Mutating a minibinder against an OmpR/PhoB-type domain

The target is an OmpR/PhoB-type domain-containing protein from Cerasibacillus quisquiliarum.

Target sequence: MIARNETYLQNNAYTMISKDDQSLGSIEACEQLIQDKRSNHIILFFSDREVILYYKEQHIHLVARPAEMLKQFMLESHEKAPLKKEDFSHVFSKVKGEIKTNTYIVAINRLRNKLKQCHIPEDVLLTRERLGTDRETAYYYNHKYPFIIIQRTDFM

Starting binder, 89 residues: DAELAMLEDIARKIQREIDRLEAVPGRSPQVESAIALGRAKLAEAEAEIRARRGGFRSSRRQFWRDYKRYQSTLYYLRYRLRLARERNQ

Predicted starting complex, target first:
Amino acid sequence: MIARNETYLQNNAYTMISKDDQSLGSIEACEQLIQDKRSNHIILFFSDREVILYYKEQHIHLVARPAEMLKQFMLESHEKAPLKKEDFSHVFSKVKGEIKTNTYIVAINRLRNKLKQCHIPEDVLLTRERLGTDRETAYYYNHKYPFIIIQRTDFM
Amino acid sequence: DAELAMLEDIARKIQREIDRLEAVPGRSPQVESAIALGRAKLAEAEAEIRARRGGFRSSRRQFWRDYKRYQSTLYYLRYRLRLARERNQ
């Protein structure tokens, strides 16, 4: 019983999220997935102690704010559903209406600088075109770049 | 009470996405799993709302930790809904 439960927990400690699939795996399975997929995918790995972004031959470490923002952009956003500053209340720990536009723009620029350090193309995170009546600053993830998010299963 | 208003708002949004996912024809195992996750998180949010209406208030740090988990569930449900709708096209 105890040995079986520990093996099950180790074999399912991580969740791997992509566009079309979600699976469970061990840390070893995650490491193998990164090796196999980083040539074609932007991989965001929330390990126990750090967040690592992989793309092709590059990897960099991210602090919590850009990591959380990138995850949300990957999962929630696209051209028809761009994200605005009020979508990040949990990132800034501020109630709606208290997040300044400049705070958001600075956070986006810092995220873009990290993406550039990882040699990820600049068009992975796009600025929404200011057309029509909605002219608020907004951004979205470019889904021509497939992604994989790896995180602890209990984070779900 | 701004925190309570935020909890009420995110609970409504999670419920809305659950309802939309439940309406998807031919629901995949991934959609069913997303609905289950959403229901569990909605129950947690509703319990916190009830506690606050009864006078209990968590620390500011605990509120933001919980709110982050609710927000993460919301955008995950939106992600699964988008994928399910794209598959049906």

Every structure and every effect on binding here is computed, and none is measured.

What does leucine in place of the binder's Trp64 do to binding?

Prediction: It greatly impairs binding. The tryptophan, on the binder's third helix, lies against the target's Ser89, His90, Ser93, Lys94 and Val95. Leucine keeps no lasting contact, and the salt bridge from binder Asp9 to target Lys96 also disappears. This patch seems to need a broad ring. The starting design remains the current lead.

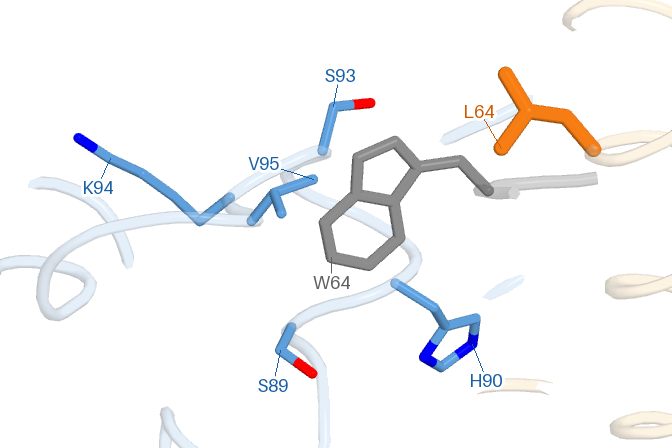
Leucine in place of Trp64 near target Ser89, His90, Ser93, Lys94 and Val95, with the old side chain gray, the new one orange and target residues blue. In every panel, a dashed line is a polar contact in that particular model; some don't hold up in repeat predictions, and the text doesn't count them.

Would methionine in place of Tyr75, on the same helix, tighten or loosen the grip?

Prediction: Tighten it. Both side chains meet the target's Lys71, Gln72, Leu75 and Glu76, but flexible methionine may fit them more comfortably. Binder Ser72 and Thr73 gain hydrogen bonds to the backbone of target Phe155 and Met156, respectively, although bonds to target Gln22 are lost. This mutant becomes the current lead.

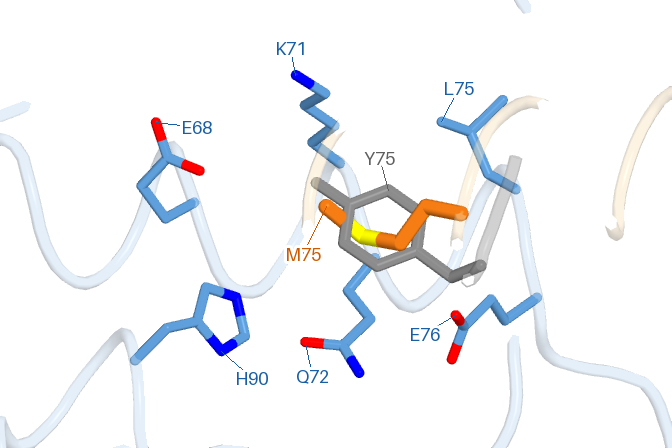
Methionine in place of Tyr75, with target Lys71, Gln72, Leu75 and Glu76.

Does isoleucine in place of Arg82, late in the third helix, reduce affinity?

Prediction: No, it leaves it about as is. Arginine hydrogen-bonds to the backbone of target Leu75 and rests against His78, whereas isoleucine only grazes them. That bond appears dispensable here. The current lead keeps arginine.

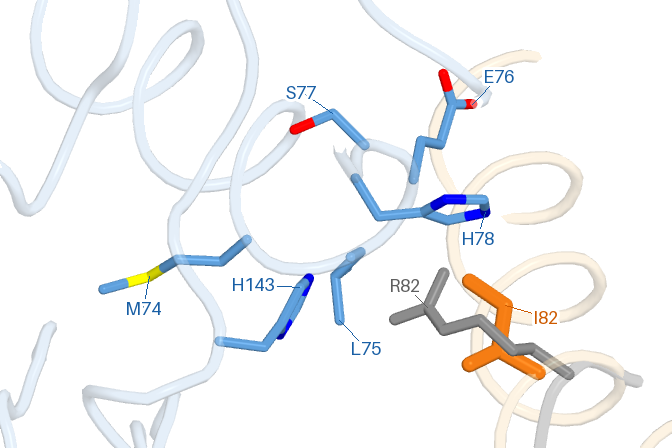
Isoleucine in place of Arg82, with target Leu75, Glu76 and His78.

How does affinity change with proline in place of Ala2?

Prediction: Affinity holds steady. Either residue merely brushes target Val95, and proline is usually tolerated at the start of a helix, as here. The mutation is not kept.

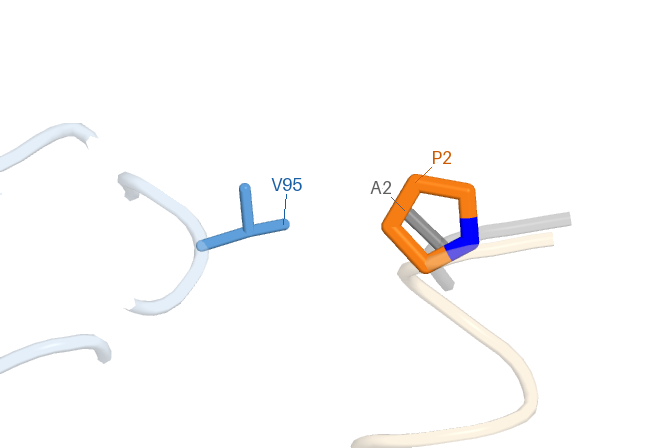
Proline in place of Ala2, with target Val95.

Does lysine in place of Arg82 weaken or strengthen the grip?

Prediction: It weakens it. Lysine retains the charge but gives up arginine's contacts, only skimming target His143. Binder Met75 also loses touch with target Leu75. Since isoleucine is tolerated without the hydrogen bond, disturbance of the neighbors may be the greater cost. Arginine stays.

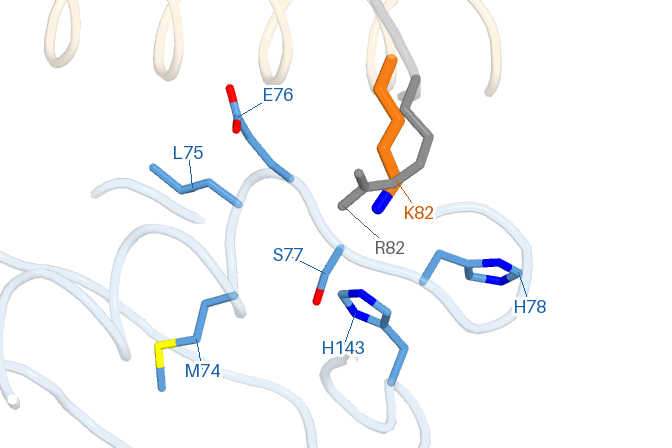
Lysine in place of Arg82, with target Leu75, His78 and His143.

With lysine in place of Ser33, valine in place of Ala45 and asparagine in place of Ser72, would the complex be more or less stable?

Prediction: More stable. The contacts do not explain it. Positions 33 and 45, on the second helix, have no consistent target contact before or after, and asparagine gives up serine's hydrogen bonds to target Lys71 and the Phe155 backbone. Binder Trp64 does regain contact with target Val95, but that also happens in mutants that fare no better. All three mutations enter the current lead.

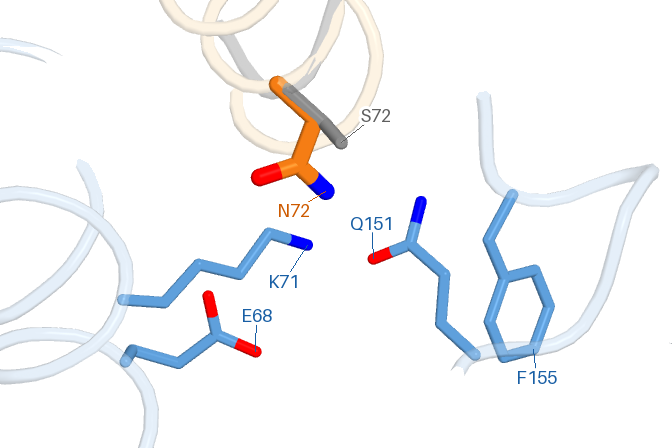
Asparagine in place of Ser72, with target Glu68, Lys71, Gln151 and Phe155.

What do asparagine in place of Leu37, isoleucine in place of Lys68 and tyrosine in place of Arg82 do to binding?

Prediction: They impair it. Leu37, on the second helix, nestles against target Met156, and Lys68, on the third, against target Glu68 and His90; their replacements make only faint contact. Tyrosine meets target His78 and His143 but lacks the bond to Leu75. Any of these losses could contribute, and the mutant is set aside.

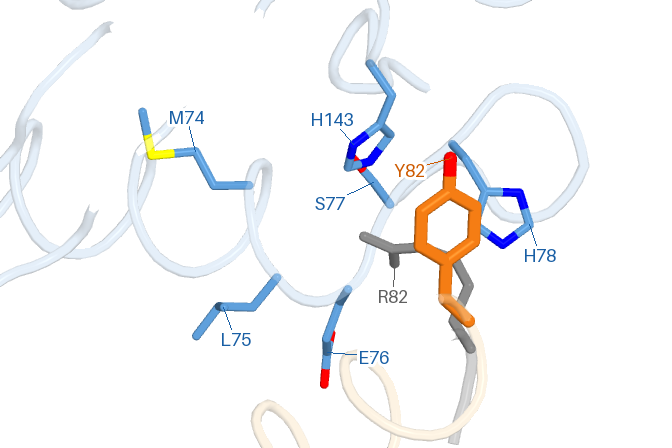
Tyrosine in place of Arg82, with target Leu75, His78 and His143.

Would methionine in place of Gln30, asparagine in place of Lys68 and lysine in place of Gln71 tighten or loosen the grip?

Prediction: Neither, likely. Methionine, on the second helix, draws closer to target Asp20 and Asp21, asparagine largely withdraws from target Glu68 and His90, and lysine preserves glutamine's contact with His90. The changes may cancel, or each may matter little. The current lead stands.

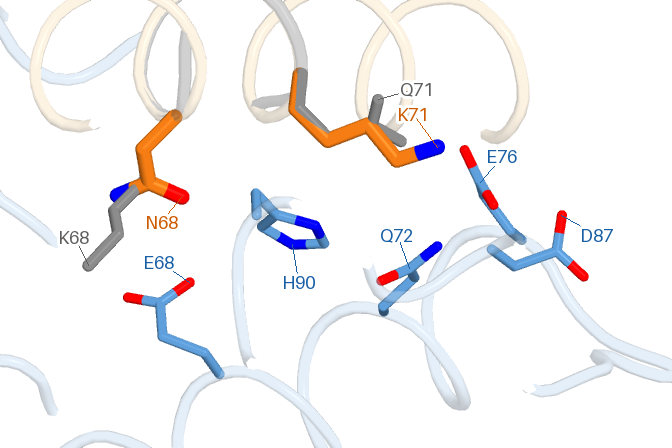
Lysine in place of Gln71 and asparagine in place of Lys68, with target Glu68 and His90.

Do phenylalanine in place of Tyr67, asparagine in place of Tyr76 and tryptophan in place of Tyr79, all on the third helix, reduce affinity?

Prediction: Yes, they reduce it. Phenylalanine still meets target His90. Asparagine, however, loses Tyr76's hydrogen bond to target Asp21 and most of its contact with Ile17 and Met156. Tryptophan stays against target Leu75 and Phe147 but loses Ile17 and a bond to the Lys19 backbone. Tyrosine's pairing of ring and hydroxyl probably suits this partly greasy, partly polar surface, though the effects cannot be separated. None is kept.

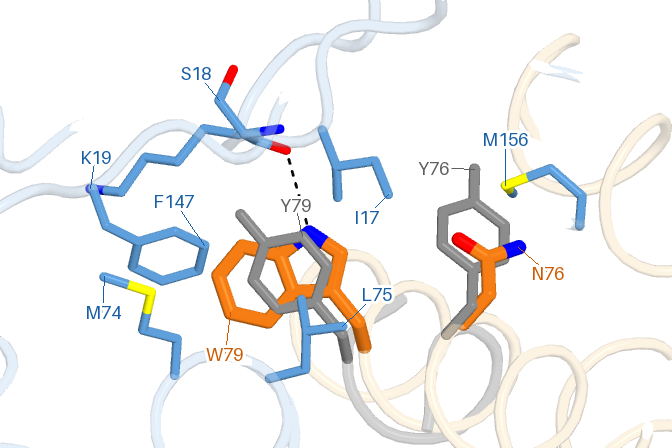
Tryptophan in place of Tyr79 and asparagine in place of Tyr76, with target Ile17, Ser18, Lys19, Leu75, Phe147 and Met156.

How does affinity change with glutamine in place of Leu37, tryptophan in place of Lys41 and glutamate in place of Arg82?

Prediction: Affinity falls. Glutamine scarcely reaches target Met156, though tryptophan, a helical turn away, now meets it. Glutamate loses arginine's contacts, and its charge may sit poorly near target Glu76. Binder Thr73 and Tyr79 also lose bonds to the target backbone. The current lead is unchanged.

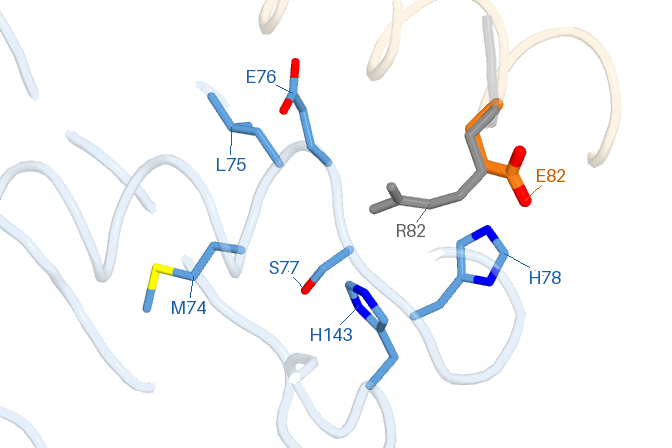
Glutamate in place of Arg82, with target Leu75, Glu76 and His78.

Do tyrosine in place of Leu74, isoleucine in place of Arg80 and tryptophan in place of Leu83 weaken or strengthen the grip?

Prediction: They weaken it sharply. Arg80 forms a salt bridge with target Asp21 and hydrogen-bonds to the backbone of Ser18 and Lys19 in the same loop. Isoleucine can do neither, which makes it a plausible culprit. Yet the bulkier rings could also hurt, even though position 74 still grazes target Glu76 and position 83 still meets Lys19. All three are dropped.

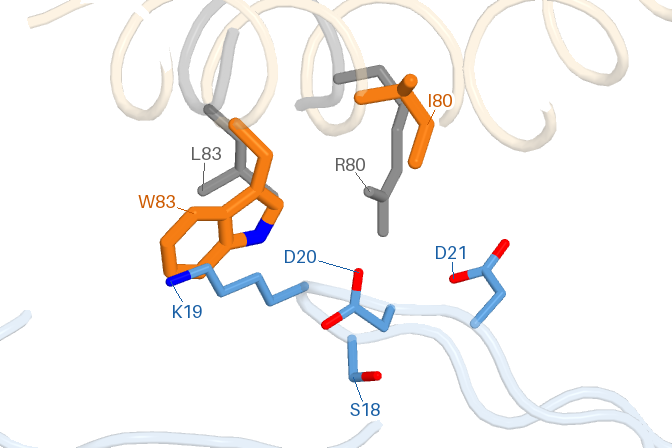
Isoleucine in place of Arg80 and tryptophan in place of Leu83, with target Ser18, Lys19, Asp20 and Asp21.

With asparagine in place of Asp66, tyrosine in place of Gln71 and serine in place of Asn72, would the complex be more or less stable?

Prediction: About equally stable. Position 66 stays clear of the target. Tyrosine adds hydrogen bonds to target Gln72 and Glu76, and serine restores those to target Lys71 and Phe155. Such bonds may only repay the cost of displacing water. The current lead stays.

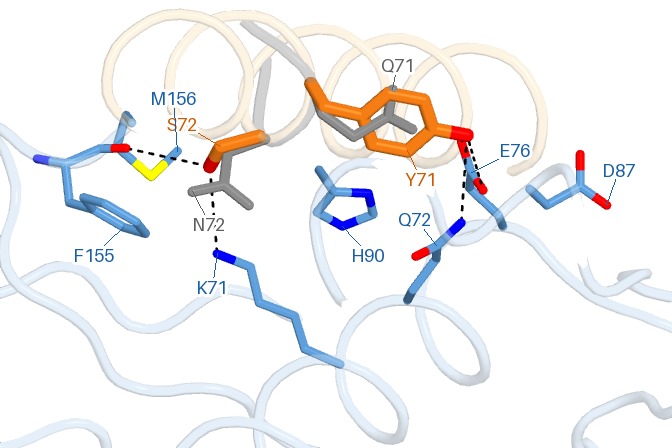
Tyrosine in place of Gln71 and serine in place of Asn72, with target Lys71, Gln72, Glu76, His90 and Phe155.

What does glutamate in place of Leu74 do to binding?

Prediction: It severely impairs binding. Leucine only brushes target Glu76, and glutamate makes no lasting contact, yet binder Trp64 loses target Ser89, His90 and Ser93. Charge repulsion or disrupted packing within the binder may shift the third helix; the latter could also apply to the earlier tyrosine here. Leucine is retained.

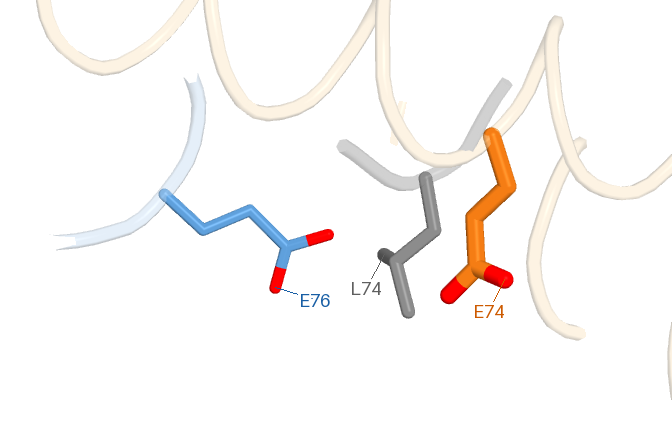
Glutamate in place of Leu74, with target Glu76.

Would serine in place of Gln71 tighten or loosen the grip?

Prediction: Neither, likely. Serine touches target His90, as glutamine, lysine and tyrosine all do, so this position seems undemanding. Glutamine stays.

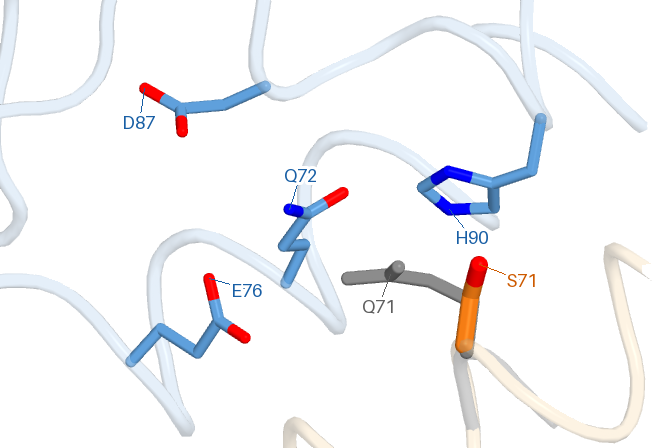
Serine in place of Gln71, with target Gln72, Glu76, Asp87 and His90.

Does serine in place of Asn72, by itself, reduce affinity?

Prediction: No, it leaves it essentially as is, despite restoring hydrogen bonds to target Lys71 and the Phe155 backbone. The earlier triple mutant's gain therefore probably comes from Lys33, Val45 or both, perhaps through the binder's own fold. Asparagine stays.

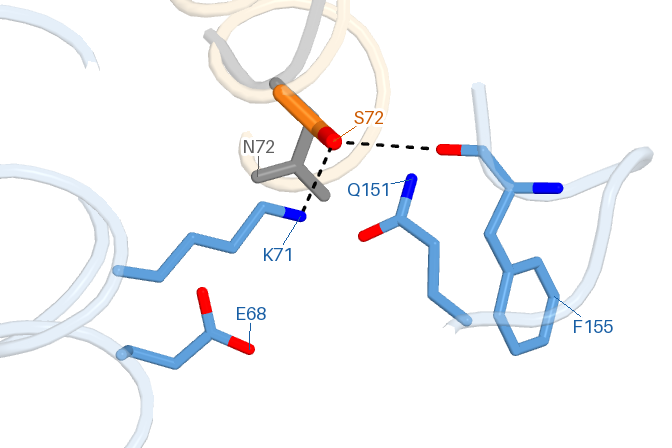
Serine in place of Asn72, with target Glu68, Lys71, Gln151 and Phe155.

The best design carries Lys33, Val45, Asn72 and Met75. It is predicted to bind far better than the starting design, with a confidently modelled interface.

Final sequence: DAELAMLEDIARKIQREIDRLEAVPGRSPQVEKAIALGRAKLAEVEAEIRARRGGFRSSRRQFWRDYKRYQNTLMYLRYRLRLARERNQ

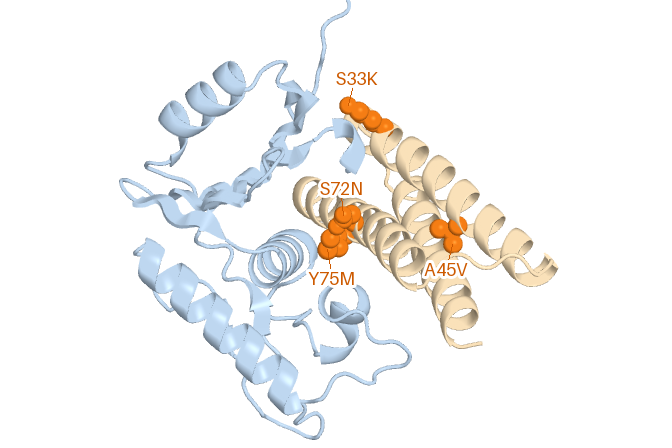
The final complex, with the target pale blue, the binder pale orange and side chains that differ from the start as orange spheres.

What does this target want from a binder? The predictions favor an interface carried by the third helix, with a broad aromatic at 64 against the target's Ser89 to Val95 stretch and flexible, nonpolar methionine at 75 against target Leu75 and its neighbors. On evidence from combined mutations only, they also favor tyrosines at 76 and 79 around target Ile17, arginine at 80 facing target Asp21, and leucine at 37 beside target Met156. Lys33 and Val45 are worth keeping together. Position 82 accepts arginine or isoleucine, while 71 and 72 are forgiving, and extra hydrogen bonds there bring no predicted gain. The predictions argue against leucine at 64, lysine at 82 and glutamate at 74, where the original leucine seems important despite hardly meeting the target.